# Minibinder mutations against a mycobacterial ester cyclase

A methionine flanked by two prolines forms a nonpolar stretch of loop on the target, an ester cyclase from Mycobacteriaceae. The site also includes the adjoining helix, an alanine-glycine loop and a helix near the C-terminus.

Target sequence: MASTRAELEDLYRRYLNACNDHDIDRMSTFYSGAIRVNDSPMPPGAVAEQFAPIFAAFPDWRWEVRGLAIDGDLISLRFEVGGTHLGTFAGVPGTNRRVSIPEFTIYRVEDQLFADVWDLSDMTSLLAQISH

Starting minibinder, 93 residues: MREKVREILKDFFEKALNGFGLYGNYDVAYEVYEIIIGKKPSPEAIVNVYDRLREDAVEVIEATEEGEDFSEVVEEILEELIEEIIEEDEEEN

Computed backbone of the complex, before any changes:
């Protein structure tokens, strides 16, 4: 049974709230057991744990939605993401600098769970901003 | 140098086998580059090593599923990785 647009908007809003609360356990509940990230299978716990280094280094890391489109079972997001560099990330101890980068994500939803995630973020820019 | 990178890669790929995917982080890429080259990587170098390690993790998983020996696959990757990182550093200078 396919999800309605309203159901997908609600699903995504709840997921985004978990992300911005840095609640890795709650985030993991949104992933299918067969989830693929950028076409690679990953256990849901591993998907969620990818965020731990970001949350540790940027305790105020936040996703700000700049565009959202829903078509069929796909949710497409354009974000501005960032925070304050307070912990070690990529070998660089906290600099107190604020960073901001674009991120684009497409989710494919199946049975009210994310079954595919395609993500691209400007990590080169992030690393340049903390390296000066 | 080679021995330390081997230890890092084995740990990284064992985690990939248990939690497959892009379970690398940029700290691993930074550490591998710094040990091989002896200096801090540029942002581009970190991203390049990170992307390469992601591809390597897929290779390790596929090869071990086909029955190849984990340690032998990692050794092959180690040799190729060292060569590629050195070449990329030389191109930047």
């Amino acid at each position: 049974m396919a999800s309605t647009r309203a159901e997908l908007e609600d699903l995504y809003r709840r997921y985004l709230n978990a992300c911005n609360d840095h609640d890795i356990d709650r985030m993991s509940t949104f992933y299918s057991g067969a989830i693929r990230v950028n076409d690679s299978p990953m256990p849901p716990g591993a998907v969620a744990e990818q965020f731990a280094p970001i949350f540790a280094a940027f305790p105020d890391w936040r996703w700000e939605v700049r565009g959202l489109a829903i078509d069929g079972d796909l949710i497409s997001l354009r974000f501005e993401v960032g925070g304050t560099h307070l912990g070690t990330f990529a070998g660089v101890p906290g600099t107190n600098r604020r960073v901001s980068i674009p991120e684009f994500t497409i989710y494919r939803v199946e049975d009210q769970l994310f079954a595919d995630v395609w993500d691209l973020s400007d990590m080169t820019s992030l690393l340049a901003q903390i390296s000066h | 140098m080679r021995e330390k990178v081997r230890e890092i890669l084995k740990d990284f790929f064992e985690k990939a086998l248990n939690g497959f995917g892009l379970y690398g982080n940029y700290d691993v890429a930074y550490e591998v580059y710094e040990i091989i080259i002896g200096k801090k990587p540029s942002p581009e170098a970190i991203v390049n090593v990170y992307d390469r390690l992601r591809e390597d993790a897929v290779e390790v998983i596929e090869a071990t599923e086909e029955g190849e020996d984990f340690s032998e696959v990692v050794e092959e990757i180690l040799e190729e990785l060292i060569e590629e990182i050195i070449e990329e550093d030389e191109e930047e200078n």

All structures and binding effects here are computed, and experiments would be needed to confirm them. Each design is compared with the parent sequence, meaning the best one up to that point, and all mutations are in the binder.

Initially, the binder's helix 2 meets the target's Ala90 and Gly91, with binder Tyr26 also reaching target Met123. Helix 3 lies against the target's Thr124, Leu127 and Ala128. The binder's first loop, between helices 1 and 2, sits near target Met42.

## Helix 2 and the first loop

Design 1 changes Phe20 to Trp, Asp27 to Phe and Tyr30 to Ser, and is predicted to impair binding. In the parent, Phe20 grazes target Pro43, Asp27 hydrogen-bonds to the backbone of target Ala90 and Gly91, and Tyr30 rests on those same residues. The variant has no reliable pose, so its contacts are unknown. Losing a polar group and a broad ring on helix 2 could both matter.

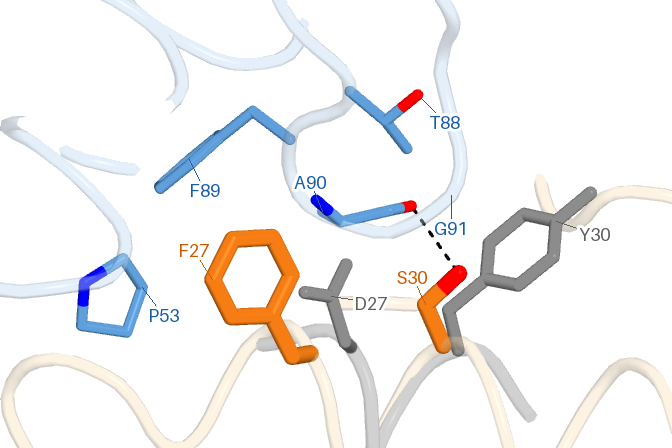
Asp27 to Phe and Tyr30 to Ser near target Phe89, Ala90 and Gly91, with old side chains gray, new ones orange and target residues blue. Here and below, any dashes link polar atoms that lie close in one sampled model; the discussion ignores those that don't recur across predictions.

Design 2, with Gly19 to Trp and Asn25 to Phe, scores about level with the parent. Trp19 lies against target Met42, Pro43 and Ala46, which the glycine only brushes, and binder Tyr23 gains target Pro53. Position 25 makes no lasting contact either way. The added packing brings no net predicted benefit, and the parent stays.

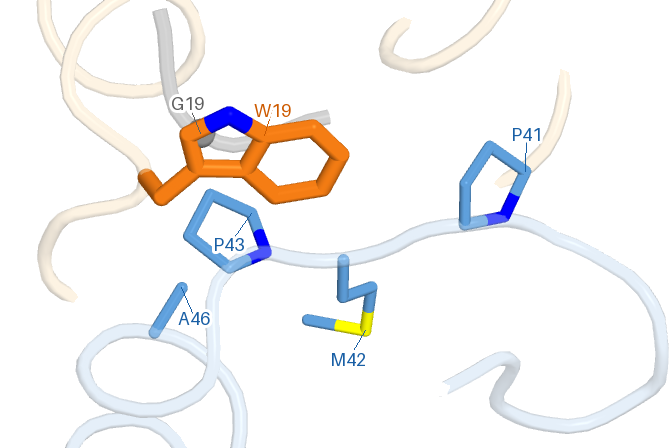
Gly19 to Trp beside target Met42, Pro43 and Ala46.

## Helix 3

Design 3 pairs Glu44 to Asp with Arg54 to Leu and comes out behind in the prediction. Glu44 originally leans on target Thr124, while Arg54 just reaches target Asn38. The shorter aspartate may fall short of the threonine, and leucine cannot offer asparagine a polar partner, but no dependable pose is available to check either idea.

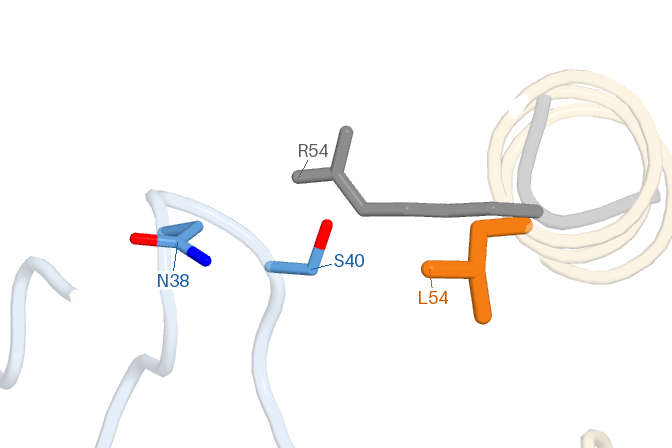
Arg54 to Leu near target Asn38 and Ser40.

In design 4, Val47 to Glu is predicted to destabilize the complex severely. The valine sits against target Thr124, and with glutamate the binder cannot be placed with confidence. A compact nonpolar group probably suits this spot, where a carboxylate would have to shed water without an obvious charged partner.

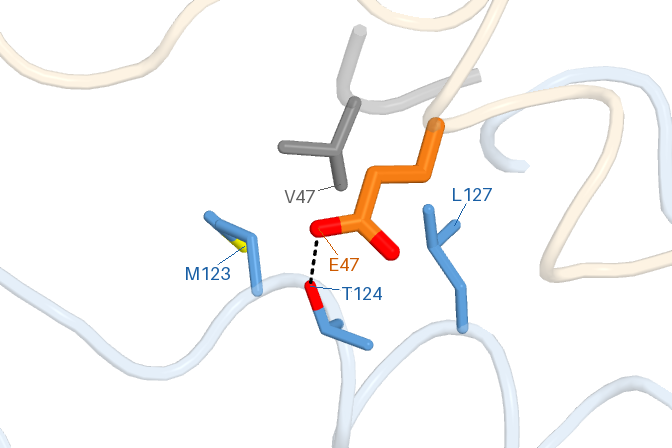
Val47 to Glu facing target Met123, Thr124 and Leu127.

## The first loop and its neighboring helices

Design 5 changes Asn18, Phe20 and Tyr23 each to Ile and scores below the parent. The original contacts are all light: Asn18 and Phe20 with target Pro43, and Tyr23 with target Met42 and Gln50. The variant's position is uncertain, and such marginal contacts do not explain the decline.

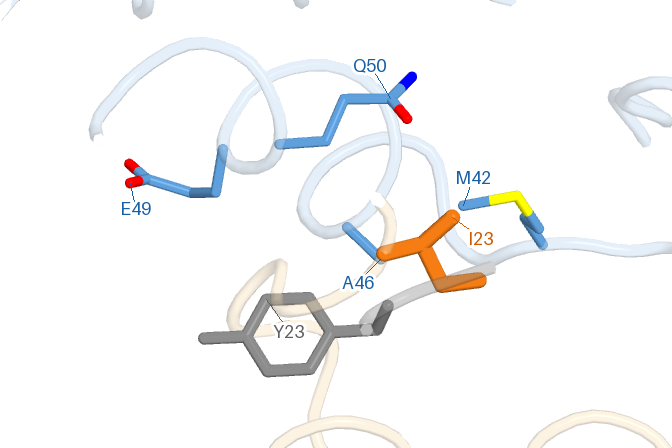
Tyr23 to Ile near target Met42, Ala46, Glu49 and Gln50.

Asp27 to Val and Arg54 to Gln, combined in design 6, are predicted to impair binding. No trustworthy pose emerges. Valine's side chain cannot replace aspartate's hydrogen bonds to the backbone of target Ala90 and Gly91, a plausible cause shared with design 1. The change beside target Asn38 may also contribute.

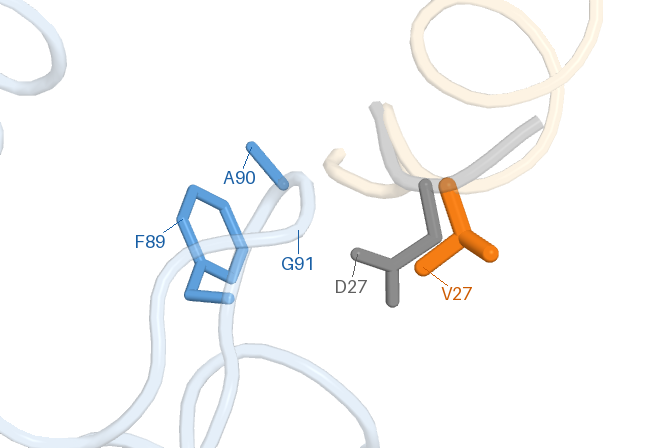
Asp27 to Val near target Phe89, Ala90 and Gly91, with the variant laid onto the earlier design's pose.

Design 7 carries Phe20 to Lys, Leu22 to Pro and Tyr26 to Lys, and falls far behind in the prediction. In the parent, Tyr26 packs against target Ala90 and Met123, while Phe20 skims target Pro43 and Leu22 skims target Met42 and Gln50. The variant's placement is unresolved. Lysine at 26 puts a charge by nonpolar surface and proline restricts the loop, but the mutations cannot be weighed separately.

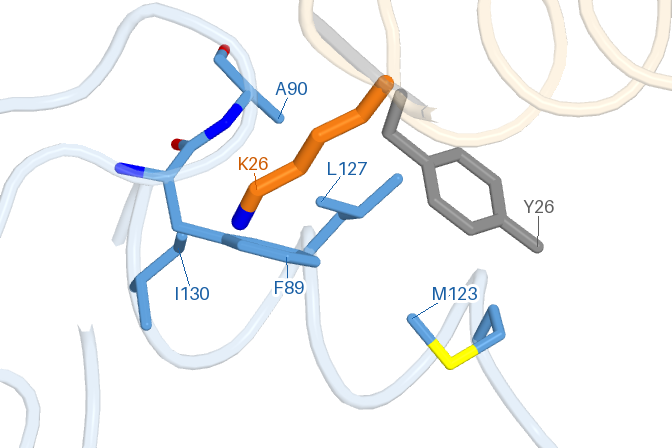
Tyr26 to Lys near target Ala90, Met123 and Leu127, with the variant laid onto the earlier design's pose.

Design 8 combines Gly21 to Leu, Pro43 to Ile and Arg54 to Leu, and scores far below the parent. The binder's Pro43 originally rests on target Leu127 and Ala128, Gly21 has no stable contact, and Arg54 grazes target Asn38. No reliable pose remains. Proline often suits the first turn of a helix, so replacing it might disturb both the start of helix 3 and its fit.

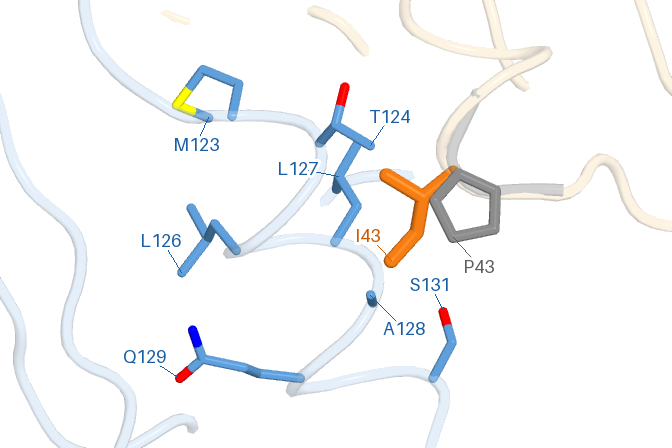
Binder Pro43 to Ile near target Leu127 and Ala128, with the variant laid onto the earlier design's pose.

With Tyr23 to Arg, Ile46 to Leu and Arg54 to Val, design 9 is predicted to destabilize the complex. The parent's Ile46 lies on target Leu127, while Tyr23 and Arg54 touch the target only lightly. Leucine branches differently and may fit less well, or a charge may be unwelcome near target Met42. Without a dependable pose, both remain conjecture.

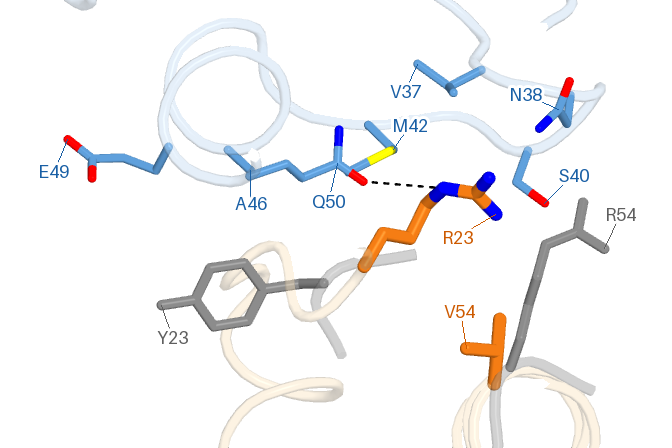
Tyr23 to Arg and Arg54 to Val near target Asn38, Met42 and Gln50.

Design 10 changes Gly19 to Ile, Phe20 to Met and Tyr23 to Asn, and comes out behind in the prediction. The original residues brush the target around Met42 and Pro43, and the variant cannot be positioned reliably. Like designs 5 and 9, it removes the ring at position 23, although never in isolation.

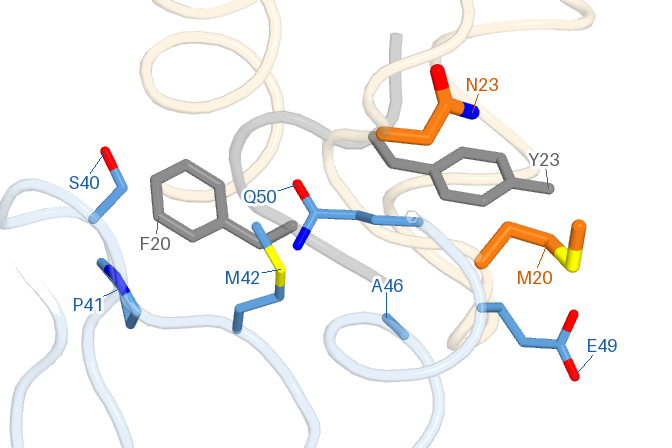
Tyr23 to Asn and Phe20 to Met near target Pro41, Met42 and Ala46.

## The start of helix 3

Val47 to Asp, alone in design 11, is predicted to impair binding sharply. The valine's contact with target Thr124 gives way to an uncertain pose. Aspartate is close to valine in size, so this result, alongside the glutamate one, suggests a need for nonpolar surface here.

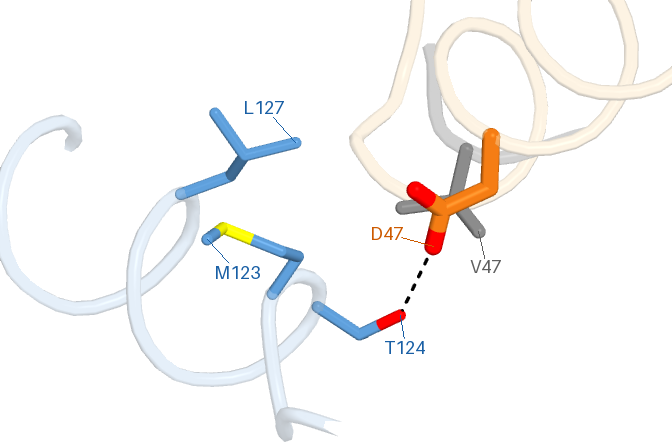
Val47 to Asp facing target Met123, Thr124 and Leu127.

Design 12, with Pro43 to Val and Glu44 to Arg, scores below the parent. In the parent, the proline meets target Leu127 and Ala128, and the glutamate meets target Thr124. The variant has no settled placement. Besides removing the proline, it reverses a charge near the helix's N-terminus, where acidic residues are generally favorable.

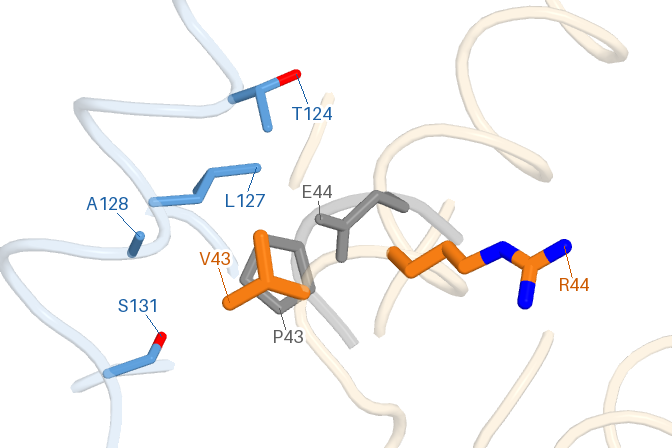
Binder Pro43 to Val and Glu44 to Arg near target Thr124, Leu127 and Ala128.

## The loops and the face of helix 3

Design 13 makes the single mutation Phe20 to Lys, which is predicted to stabilize the complex substantially. A glancing contact with target Pro43 becomes one with target Ala46, and binder Val47 adds target Met123. These modest changes do not fully explain the gain, though lysine may suit a largely exposed position and let the binder settle differently. The result also points to Leu22 to Pro or Tyr26 to Lys as the likely trouble in design 7. This design becomes the parent sequence.

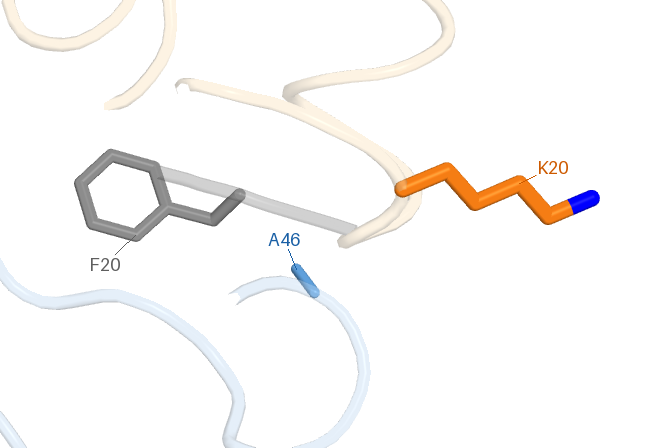
Phe20 to Lys near target Ala46, with the old binder laid onto the new pose.

Lys40 to Glu, in design 14, leaves predicted binding essentially unchanged. Neither residue in this loop keeps a contact with the target, which fits the tolerance for charge reversal. Elsewhere, binder Leu22, Tyr23 and Ile46 pick up target Glu49, Ala46 and Ala90, respectively. The mutation is not kept.

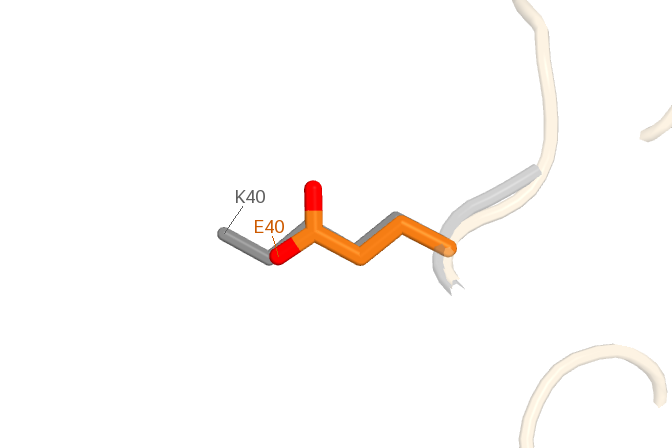
Lys40 to Glu, with no target residue close enough to be drawn.

Design 15 changes Val47 to Ala and scores far below the parent. The valine now lies against both Met123 and Thr124 of the target, and trimming it leaves no credible pose. Alanine adds no charge, so all three substitutions here are consistent with a need for enough nonpolar bulk to fill the space.

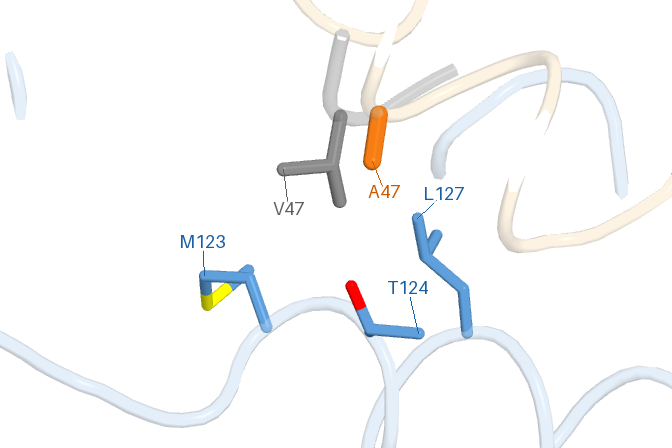
Val47 to Ala facing target Met123, Thr124 and Leu127.

## The surface around the target's Met42

Design 16 brings together Gly21 to Ala, Leu22 to Gly and Ile61 to Leu, and comes out ahead in the prediction. Position 21 still grazes target Ala46 and trades Gln50 for Glu49. Position 22 gives up its packing against target Met42 and lightly touches Ala46, Glu49 and Gln50. Leu61, on helix 3, just reaches target Pro41, whereas isoleucine has no lasting contact.

Binder Tyr23, Asp27 and Ile46 also gain target Ala46, Phe89 and Ala90, respectively. Small loop residues may allow a closer approach, but no single mutation can be credited. All three pass into the parent sequence.

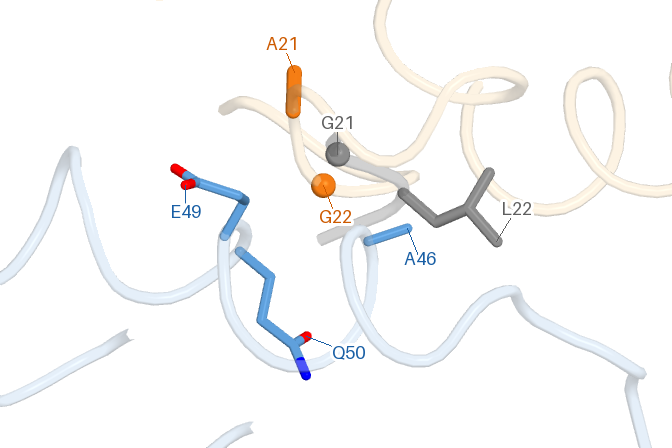
Leu22 to Gly and Gly21 to Ala near target Ala46, Glu49 and Gln50, with the old binder laid onto the new pose.

Tyr23 to Phe and Asp27 to Asn, together in design 17, are predicted to improve binding. Phe23 keeps the tyrosine's contacts with target Met42, Pro43 and Ala46. Asn27 retains the hydrogen bond to the backbone of target Ala90 but loses the one to Gly91 and the packing with Phe89. Binder Glu62 gains target Pro41, while Tyr26 leaves target Ala90. Removing a hydroxyl and a charge may make the interface cheaper to bury, though their shares are unknown. Both mutations are carried forward.

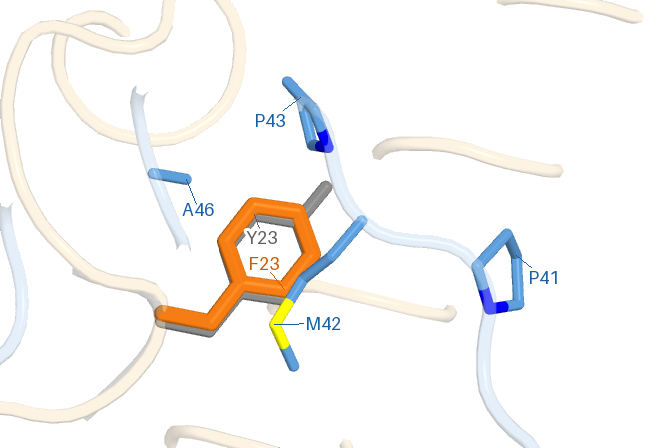
Tyr23 to Phe against target Met42, Pro43 and Ala46.

Design 18 changes Ala16 to Phe on helix 1 and is predicted to destabilize the complex. Alanine only brushes target Pro43 and Ala46, whereas the new ring packs against both and Met42. Binder Phe23 loses target Pro43 and Ala46 and picks up Val37, Glu62 loses target Pro41, and Tyr26 regains target Ala90. The two rings appear to compete for one patch, and the mutation is dropped.

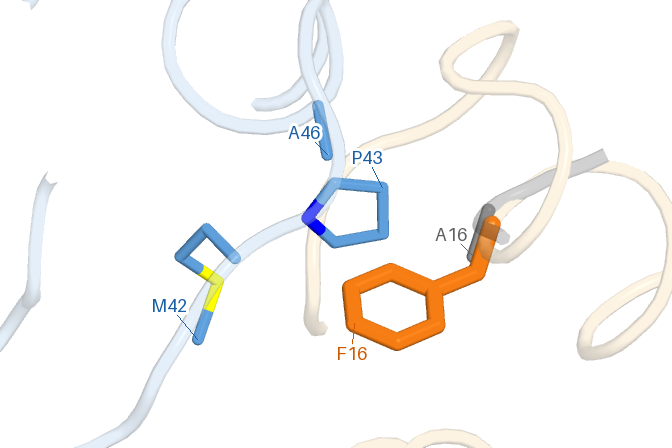
Ala16 to Phe beside target Met42, Pro43 and Ala46.

## The complete interface

Design 17 is the best overall, scoring far above the starting binder with a confidently predicted interface. It carries Phe20 to Lys, Gly21 to Ala, Leu22 to Gly, Tyr23 to Phe, Asp27 to Asn and Ile61 to Leu.

Final sequence: MREKVREILKDFFEKALNGKAGFGNYNVAYEVYEIIIGKKPSPEAIVNVYDRLREDAVEVLEATEEGEDFSEVVEEILEELIEEIIEEDEEEN

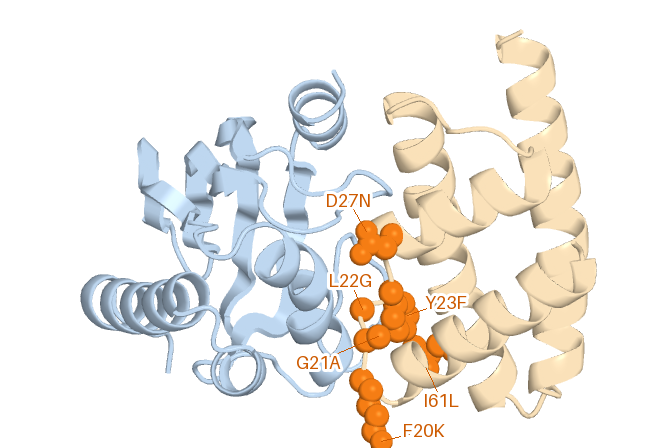
The whole final complex, with the target pale blue, the binder pale orange and side chains that differ from the start as orange spheres.

The predictions favor a mostly nonpolar binding face, with the clearest evidence at binder position 47. Valine there meets target Thr124, and both acidic residues and alanine score far below it. Nearby, the binder's Pro43 and Ile46 cover target Leu127. On helix 2, Tyr26 spans target Phe89, Met123 and Leu127, Tyr30 covers Ala90 and Gly91, and position 27 appears to need a hydrogen-bonding side chain such as asparagine. Support for these neighbors is less direct, because they change only in combinations.

Over the target's Met42, Pro43 and Ala46, the predictions favor an aromatic ring at binder position 23, with lysine at 20 and, less certainly, small residues at 21 and 22. Binder Arg54 also lies against target Met42, and Val58, Leu61 and Glu62 surround target Pro41. The modelled results argue against charging or shrinking position 47, stripping the polar group from 27, or adding a ring at 16 that competes with Phe23.